# Side-chain swaps in a nanobody against a bacterial SCP2 domain

Our target was a bacterial SCP2 domain-containing protein: MADTNTYFSTNLPQRFASDASFQSAVQNVYQFEIEGAGTWHIVPGEGVQEGAHSDPECVVSADKETFDAILDDSSLVMMKFMEGKIAASNMGLAMGLTNFLD

The starting nanobody, numbered sequentially along its chain, was: EVQLVESGGGLVQAGGSLRLSCAASGFSVSRADTYWYRQAPGKEREWVAAIDIDGLLLYADSVKGRFTISRDNSKNTVYLQMNSLKPEDTAVYYCNVQGISSSGRLAKYWGQGTQVTVSS

Computed backbone of the complex, before any changes:
Amino acid sequence: MADTNTYFSTNLPQRFASDASFQSAVQNVYQFEIEGAGTWHIVPGEGVQEGAHSDPECVVSADKETFDAILDDSSLVMMKFMEGKIAASNMGLAMGLTNFLD
Amino acid sequence: EVQLVESGGGLVQAGGSLRLSCAASGFSVSRADTYWYRQAPGKEREWVAAIDIDGLLLYADSVKGRFTISRDNSKNTVYLQMNSLKPEDTAVYYCNVQGISSSGRLAKYWGQGTQVTVSS
Repeated sequence: MADTNTYFSTNLPQRFASDASFQSAVQNVYQFEIEGAGTWHIVPGEGVQEGAHSDPECVVSADKETFDAILDDSSLVMMKFMEGKIAASNMGLAMGLTNFLD
Repeated sequence: EVQLVESGGGLVQAGGSLRLSCAASGFSVSRADTYWYRQAPGKEREWVAAIDIDGLLLYADSVKGRFTISRDNSKNTVYLQMNSLKPEDTAVYYCNVQGISSSGRLAKYWGQGTQVTVSS
């Protein structure tokens, strides 16, 4: 079972460190505000950091249950948006989240 | 103060058309994603259409080909053109804006809604 806290603390930082093509594909500052888990941001070239960024380009919000579910099955992202369980400040950039979740 | 005011609702016969407006004040519609949601009595609010900051358009399957969302930056207004209306489209329609606050957090704003009633 995927876990939001483990994803941001371990899985995603390891991917940034080991996958240069993934690192190159991340070109915007994303912030994740996950109720029941925490807030993280991702900066191109710097990786994953805890907390809010001063100038994010895309802020995504969901509760932990929803985020755990899309970590397990990224095909659910659009459905969760349509249900209002995922919100984003920039829908076009948020559509690129599937690259993070794979 | 951010304010969203929906208008253009009313009673219309099935097959008819209505255009909803969402007039914004206190921010620019060009700097946020704008959504139309609807809620029928006894049902959960559901997503209908969206236009993002870059003009990307998305529609729920139930309204594709019948509804068109658009934005007029000079009037700071987002529209929902609803054609070929069906009784199933009867609902209160809400404008929703999602953007980034001055503190870098997700901010959401809702209007009060406008009633659309489609009679057979």

Every structure and binding change here was computed, and none was measured.

## Tyr35Phe+Gln98Leu+Arg105Gln

Our first trial, Tyr35Phe+Gln98Leu+Arg105Gln, was predicted to bind far more weakly than the start. In the nanobody's CDR3 loop, Arg105 had formed a salt bridge with target Glu33, and Gln98 a hydrogen bond to the backbone of target Ala88. Both disappeared, while Phe35 still leaned on target Met91. The polar losses probably mattered, and the start remained the parent, our running best.

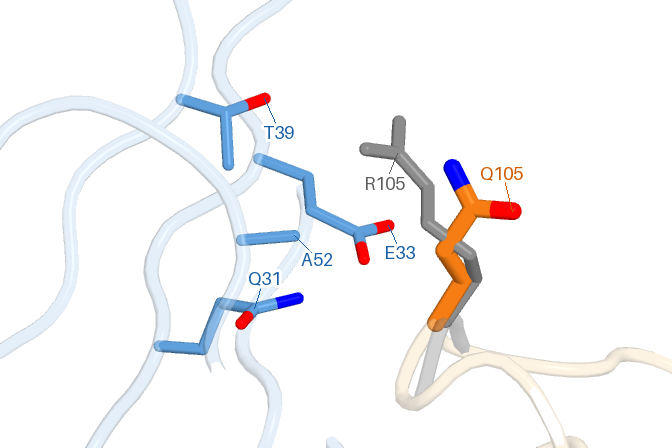
Arg105Gln, old side chain gray and new orange, with target Gln31, Glu33, Thr39 and Ala52 in blue. Only one of the repeated predictions is pictured each time, with dashes for its possible hydrogen bonds; the text goes by what most predictions agree on, which may be fewer bonds.

## Asp33Asn+Ile100Val

Asp33Asn+Ile100Val came out far behind in the prediction. In CDR1, Asp33 had hydrogen-bonded to the target backbone at Asn90 and Met91; neutral asparagine bonded at Ala88 and Ser89 instead. Ile100 had covered target Pro56, Val59 and Ser89, whereas valine, one carbon smaller, kept only Val59.

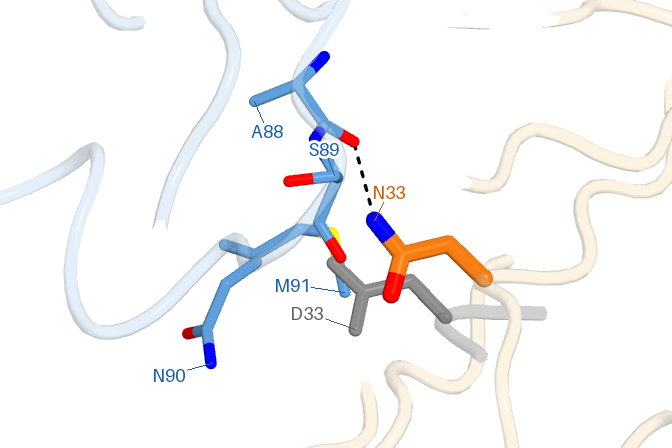
Asp33Asn beside target Ala88, Ser89, Asn90 and Met91.

## Leu56Ile+Gly104Ile

Leu56Ile+Gly104Ile was computed to be highly unfavorable, with no reliable binding geometry. Leu56 in CDR2 had only grazed the target, while the Gly104 backbone had bonded to target Gln31. Without new contacts to inspect, the cause stayed open.

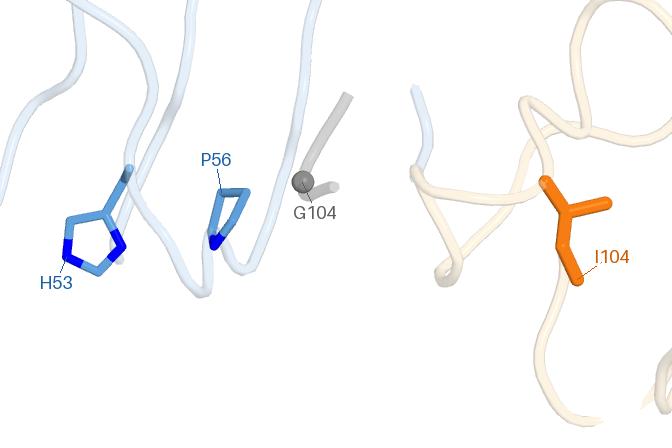
Gly104Ile laid onto the parent's pose, near target His53 and Pro56.

## Gln98Asn+Leu106Ile

Gln98Asn+Leu106Ile was predicted to bind more tightly and became the parent. The shorter Asn98 preserved the bond to target Ala88. Ile106 kept its backbone bond to target Glu33, and its branched side chain gave up target Ser89 for Glu33 and Ser61, perhaps a better fit against these strands.

Elsewhere, nanobody Tyr37 reached target Gly84 and nanobody Lys108 bonded to target Ser61, although Asp33 and Asp52 of the nanobody lost some contact.

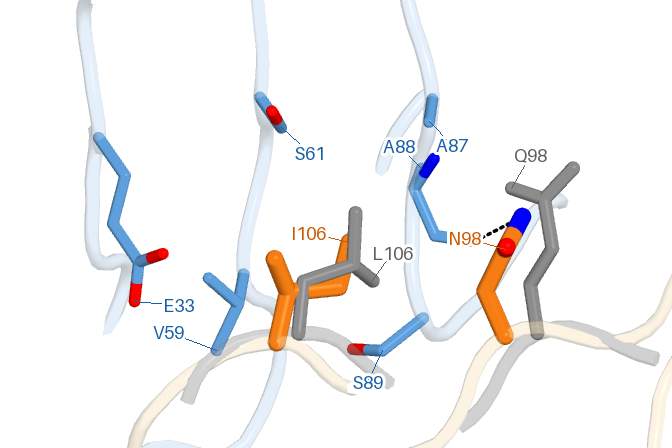
Gln98Asn+Leu106Ile among target Glu33, Val59, Ser61 and Ala87 through Ser89.

## Tyr35Leu+Asp54Asn+Leu57Ile

Tyr35Leu+Asp54Asn+Leu57Ile came out ahead in the prediction, and all three swaps were carried forward. Tyr35 had touched target Phe81 and Met91; leucine kept only Phe81, which nanobody Trp47 now also reached. Nanobody Asp33 regained its hold on target Asn90, while Asn98 lost its bond to the target.

Positions 54 and 57 made no lasting contact before or after. A compact hydrophobic residue at 35 may therefore have let the surfaces settle together, though that swap was never tested alone.

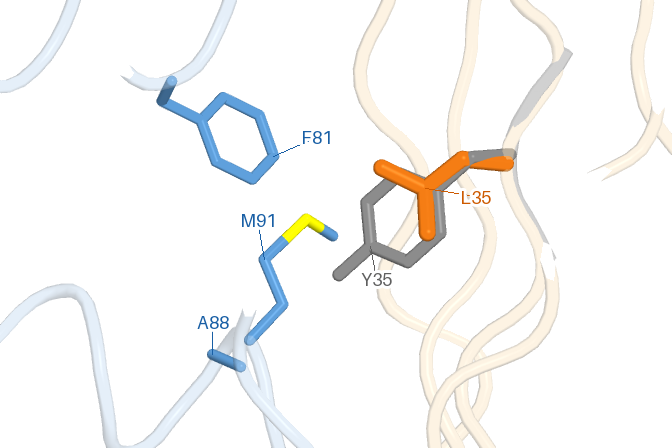
Tyr35Leu with target Phe81, Ala88 and Met91.

## Asp33Tyr+Asp52Trp+Asn98Leu

Asp33Tyr+Asp52Trp+Asn98Leu was predicted to be severely damaging, leaving no trustworthy pose. In the parent, Asn98 made little contact, but the two aspartates bonded to the target backbone from Asn90 to Gly92. Small carboxylates suit the exposed backbone amides where a helix begins, and bulky rings probably could not substitute.

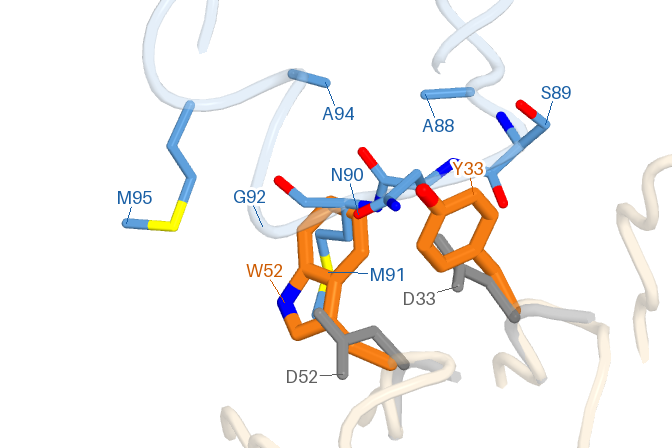
Asp33Tyr+Asp52Trp on the parent's pose, around target Asn90, Met91 and Gly92.

## Leu56Tyr+Ser103Asn

The prediction put Leu56Tyr+Ser103Asn far behind, without a dependable complex. Leu56 had merely brushed target Gly92 and Met95, and Ser103 had brushed target His53. Such faint contacts did not explain the drop.

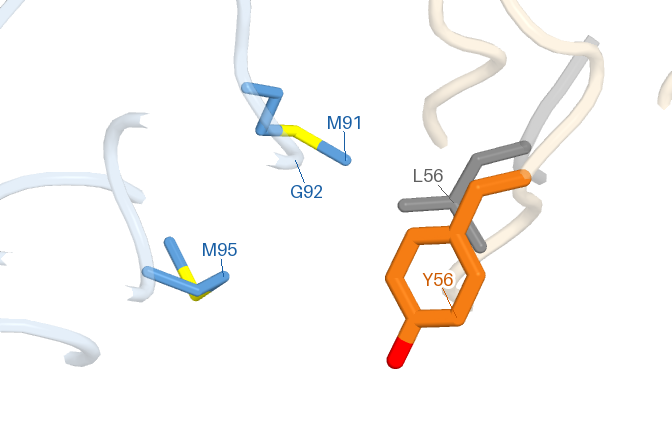
Leu56Tyr near target Met91, Gly92 and Met95.

## Asp52Leu+Ile53Leu

With Asp52Leu+Ile53Leu, the nanobody was predicted to bind much more weakly and could not be placed reliably. Leucine's side chain could not reproduce the Asp52 hydrogen bond to target Gly92, and altered branching at 53 may have disturbed packing against target Asn90.

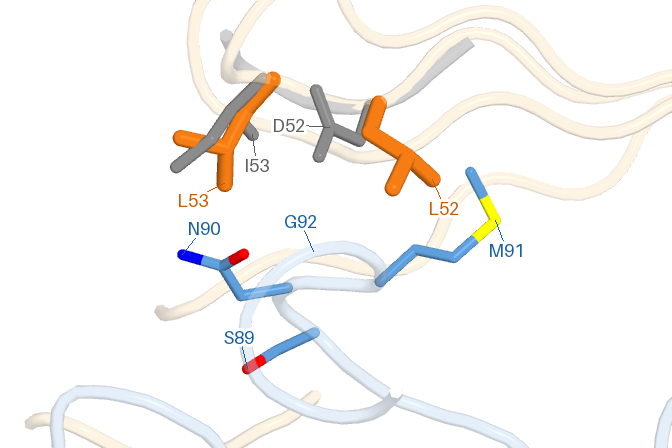
Asp52Leu+Ile53Leu on the parent's pose, beside target Ser89 through Gly92.

## Asp33Tyr+Leu56His+Asn98Tyr

Asp33Tyr+Leu56His+Asn98Tyr was computed to be strongly unfavorable, and no convincing pose emerged. Rings replaced two lightly engaged residues and the aspartate that held target Asn90 and Met91. Crowding and lost hydrogen bonds were both plausible causes.

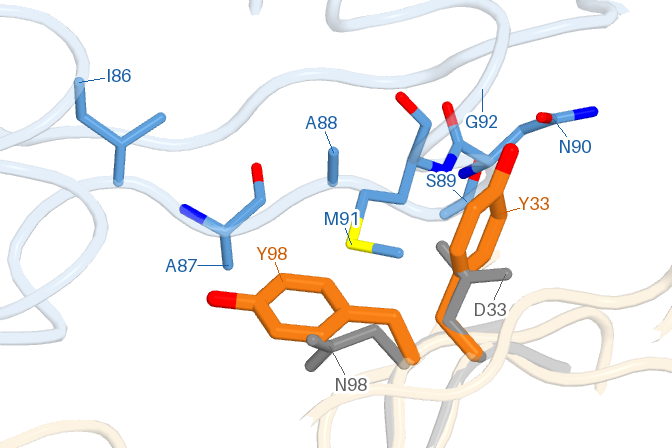
Asp33Tyr+Asn98Tyr on the parent's pose, along target Ile86 through Gly92.

## Leu35Met+Asp52Tyr+Gly99Asp

Leu35Met+Asp52Tyr+Gly99Asp fell far behind in the prediction, its placement uncertain. It changed the side chain resting on target Phe81, removed the carboxylate bonded to target Gly92, and added charge near target Ser89. Any of these could have contributed.

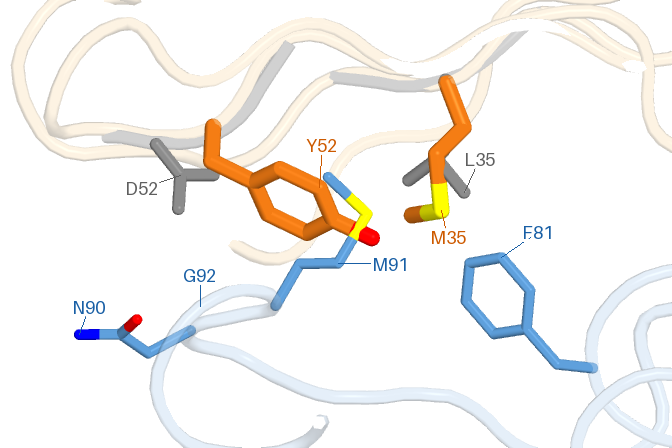
Leu35Met+Asp52Tyr on the parent's pose, with target Phe81 and Asn90 through Gly92.

## Asp52Phe+Ile100Thr

Much weaker binding was predicted for Asp52Phe+Ile100Thr, with no settled geometry. Phenylalanine offered no side-chain hydrogen bond to target Gly92. The smaller, polar threonine was also probably a poor partner for target Pro56 and Val59, where isoleucine had rested.

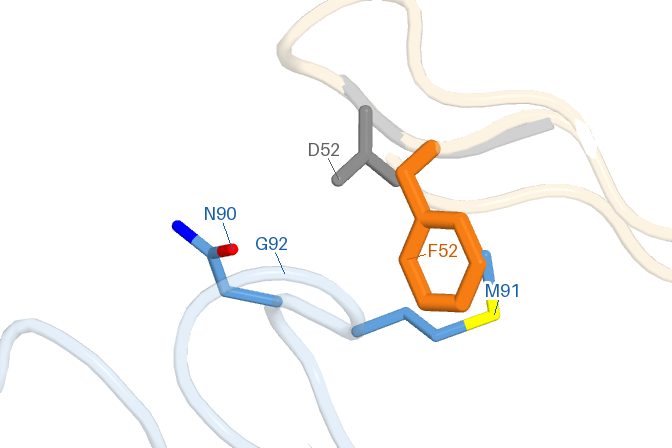
Asp52Phe on the parent's pose, facing target Asn90, Met91 and Gly92.

## Asp33Asn+Ile106Tyr

Asp33Asn+Ile106Tyr was predicted to be very damaging and gave no credible pose. Ile106 had fitted among target Glu33, Val59, Ser61, Ala87 and Ala88, where tyrosine may have been too large. Asparagine at 33 may again have redirected the bonds to the target backbone.

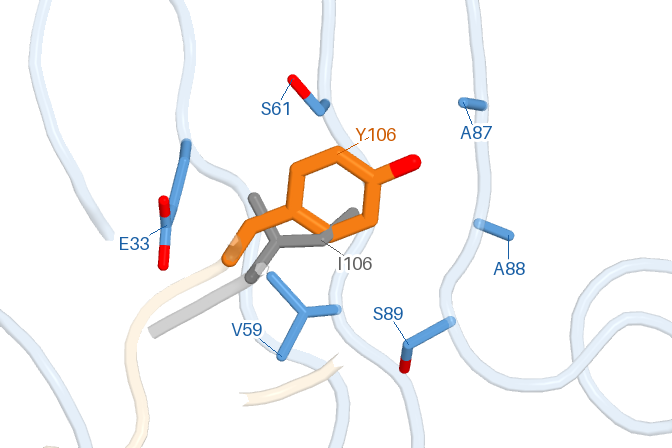
Ile106Tyr among target Glu33, Val59, Ser61 and Ala87 through Ser89.

## Asp33Ser+Asp52Tyr+Ile100Leu

Asp33Ser+Asp52Tyr+Ile100Leu was computed to be deeply unfavorable, leaving the complex unresolved. Both aspartates that held target Asn90 through Gly92 were gone, and the side chain against target Pro56 and Val59 was reshaped, possibly loosening two patches at once.

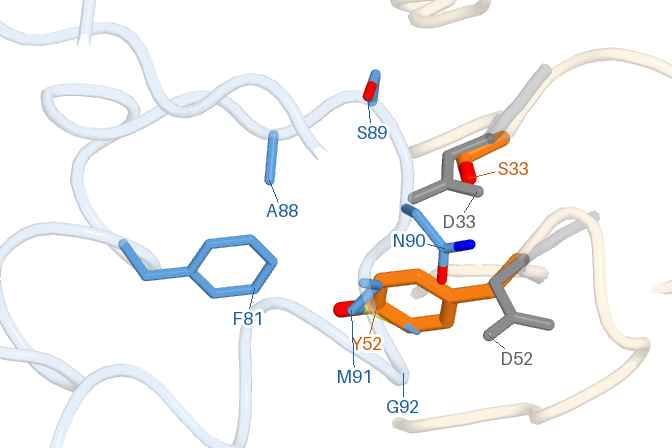
Asp33Ser+Asp52Tyr on the parent's pose, with target Phe81 and Ala88 through Gly92.

## Leu35Tyr+Ile106Leu

Leu35Tyr+Ile106Leu, which restored two starting residues, was predicted to bind more weakly. Target Phe81 lost its packing with both nanobody position 35 and Trp47. Leu106 kept the backbone bond and reached target Ser89, but no longer lay against target Glu33, Ser61 or Ala88. This reversal supported Leu35 and Ile106 as a pair, without separating their contributions.

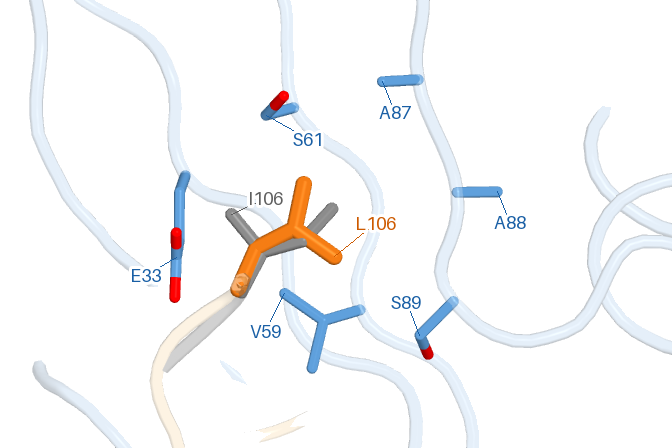
Ile106Leu with target Glu33, Val59, Ser61 and Ala87 through Ser89.

## Asp33Met+Leu58Phe

Asp33Met+Leu58Phe was predicted to be tolerated, about level with the parent, and was not kept. Methionine gave up the aspartate's hydrogen bonds and lay along target Ser89, Asn90 and Met91. Phe58 kept leucine's contact with target Met91 and added Met95. Extra packing may have offset the lost bonds, so Asp33 was replaceable, at least in this combination.

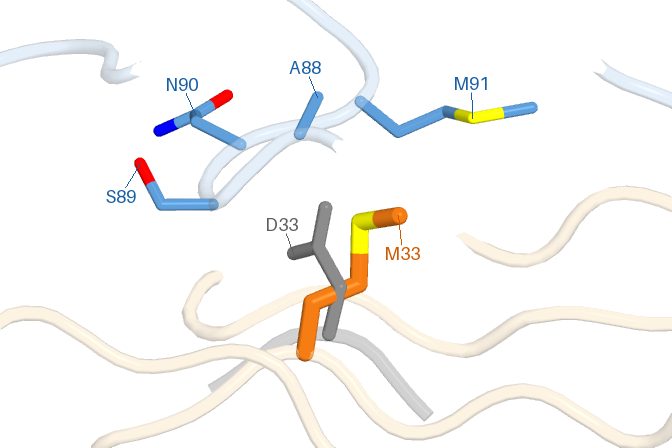
Asp33Met beside target Ala88 through Met91.

## Gly99Tyr+Gly104Thr

Gly99Tyr+Gly104Thr was predicted to be advantageous and became the parent. Thr104 retained glycine's backbone bond to target Gln31, added a hydrogen bond to the backbone of target His53, and nestled against target Ser54 and Pro56. Nanobody Arg45 also gained a bond to target Glu83.

Tyr99, like the glycine before it, only skimmed target Ser89. Threonine, with both a hydroxyl and a methyl group, was thus the likelier contributor, though the trial did not isolate it.

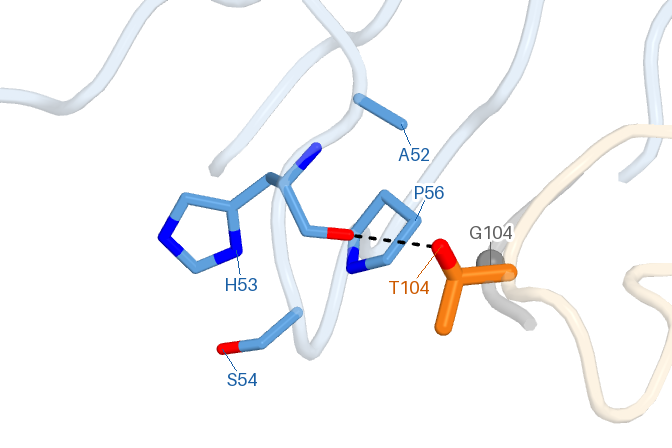
Gly104Thr beside target Ala52, His53, Ser54 and Pro56.

## Leu35Phe+Thr104Tyr

Against that parent, Leu35Phe+Thr104Tyr came out far behind in the prediction, with no reliable pose. Leu35 had rested on target Phe81, and Thr104 on the target's His53 loop. Aromatic rings may have crowded either site.

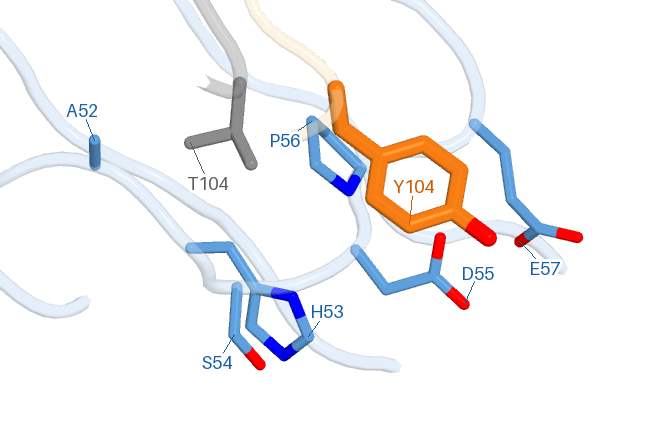
Thr104Tyr on the parent's pose, along target Ala52 through Glu57.

## Asp52Tyr+Thr104Val

Asp52Tyr+Thr104Val was predicted to bind far more weakly, and its placement was uncertain. Valine matched threonine's shape but lacked the hydroxyl that bonded to target His53. Yet losing Asp52, which engaged target Met91 and Gly92, could equally have been responsible.

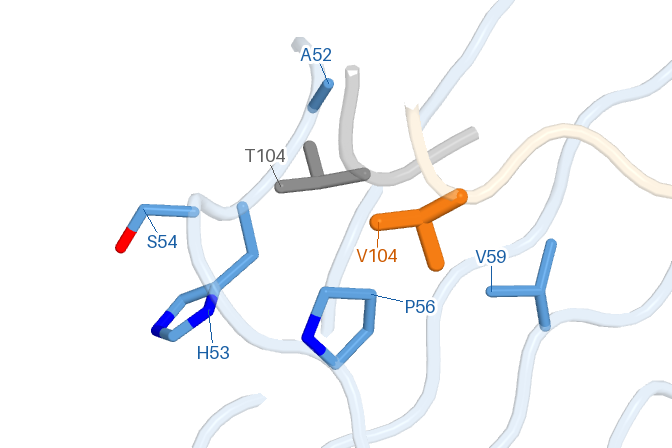
Thr104Val near target His53, Ser54, Pro56 and Val59.

## Tyr35Leu+Asp54Asn+Leu57Ile+Gln98Asn+Gly99Tyr+Gly104Thr+Leu106Ile

The best design overall carried these seven swaps. It was predicted to bind far more tightly than the start, through a confidently modelled interface.

Its sequence was: EVQLVESGGGLVQAGGSLRLSCAASGFSVSRADTLWYRQAPGKEREWVAAIDINGLILYADSVKGRFTISRDNSKNTVYLQMNSLKPEDTAVYYCNVNYISSSTRIAKYWGQGTQVTVSS

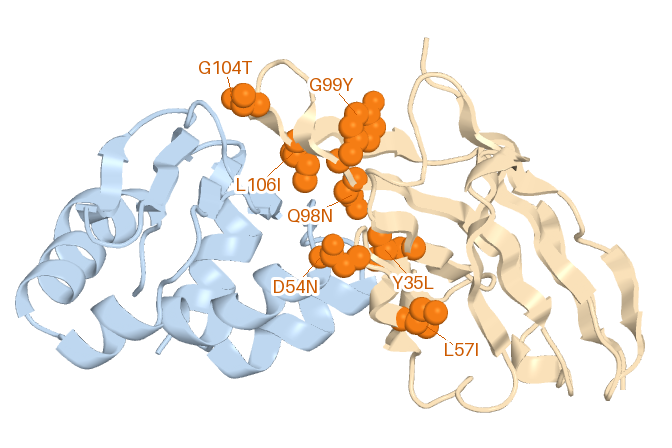
The final complex, target pale blue and nanobody pale orange, with side chains that differ from the start as orange spheres.

So what did this target want from a binder? In CDR3, the predictions favored isoleucines at 100 and 106 over the surface around target Val59, and a small hydrogen-bonding threonine at 104 beside target His53. They also favored retaining Arg105 near target Glu33 and a short amide at 98.

Around the target's helices, they favored leucine at nanobody position 35 alongside Trp47 on target Phe81, and a hydrophobic residue at 58 against target Met91 and Met95. Nanobody Asp33 and Asp52 held the target backbone from Asn90 to Gly92, although methionine at 33 was tolerated together with Phe58.

The predictions went against every variant that replaced Asp52 or Ile100, or introduced an aromatic ring at nanobody position 33, 35, 98, 104 or 106. Those swaps always came with others, so each warning was an inference. Overall, the predictions favored compact hydrophobic packing, with short polar side chains wherever the target exposed its backbone.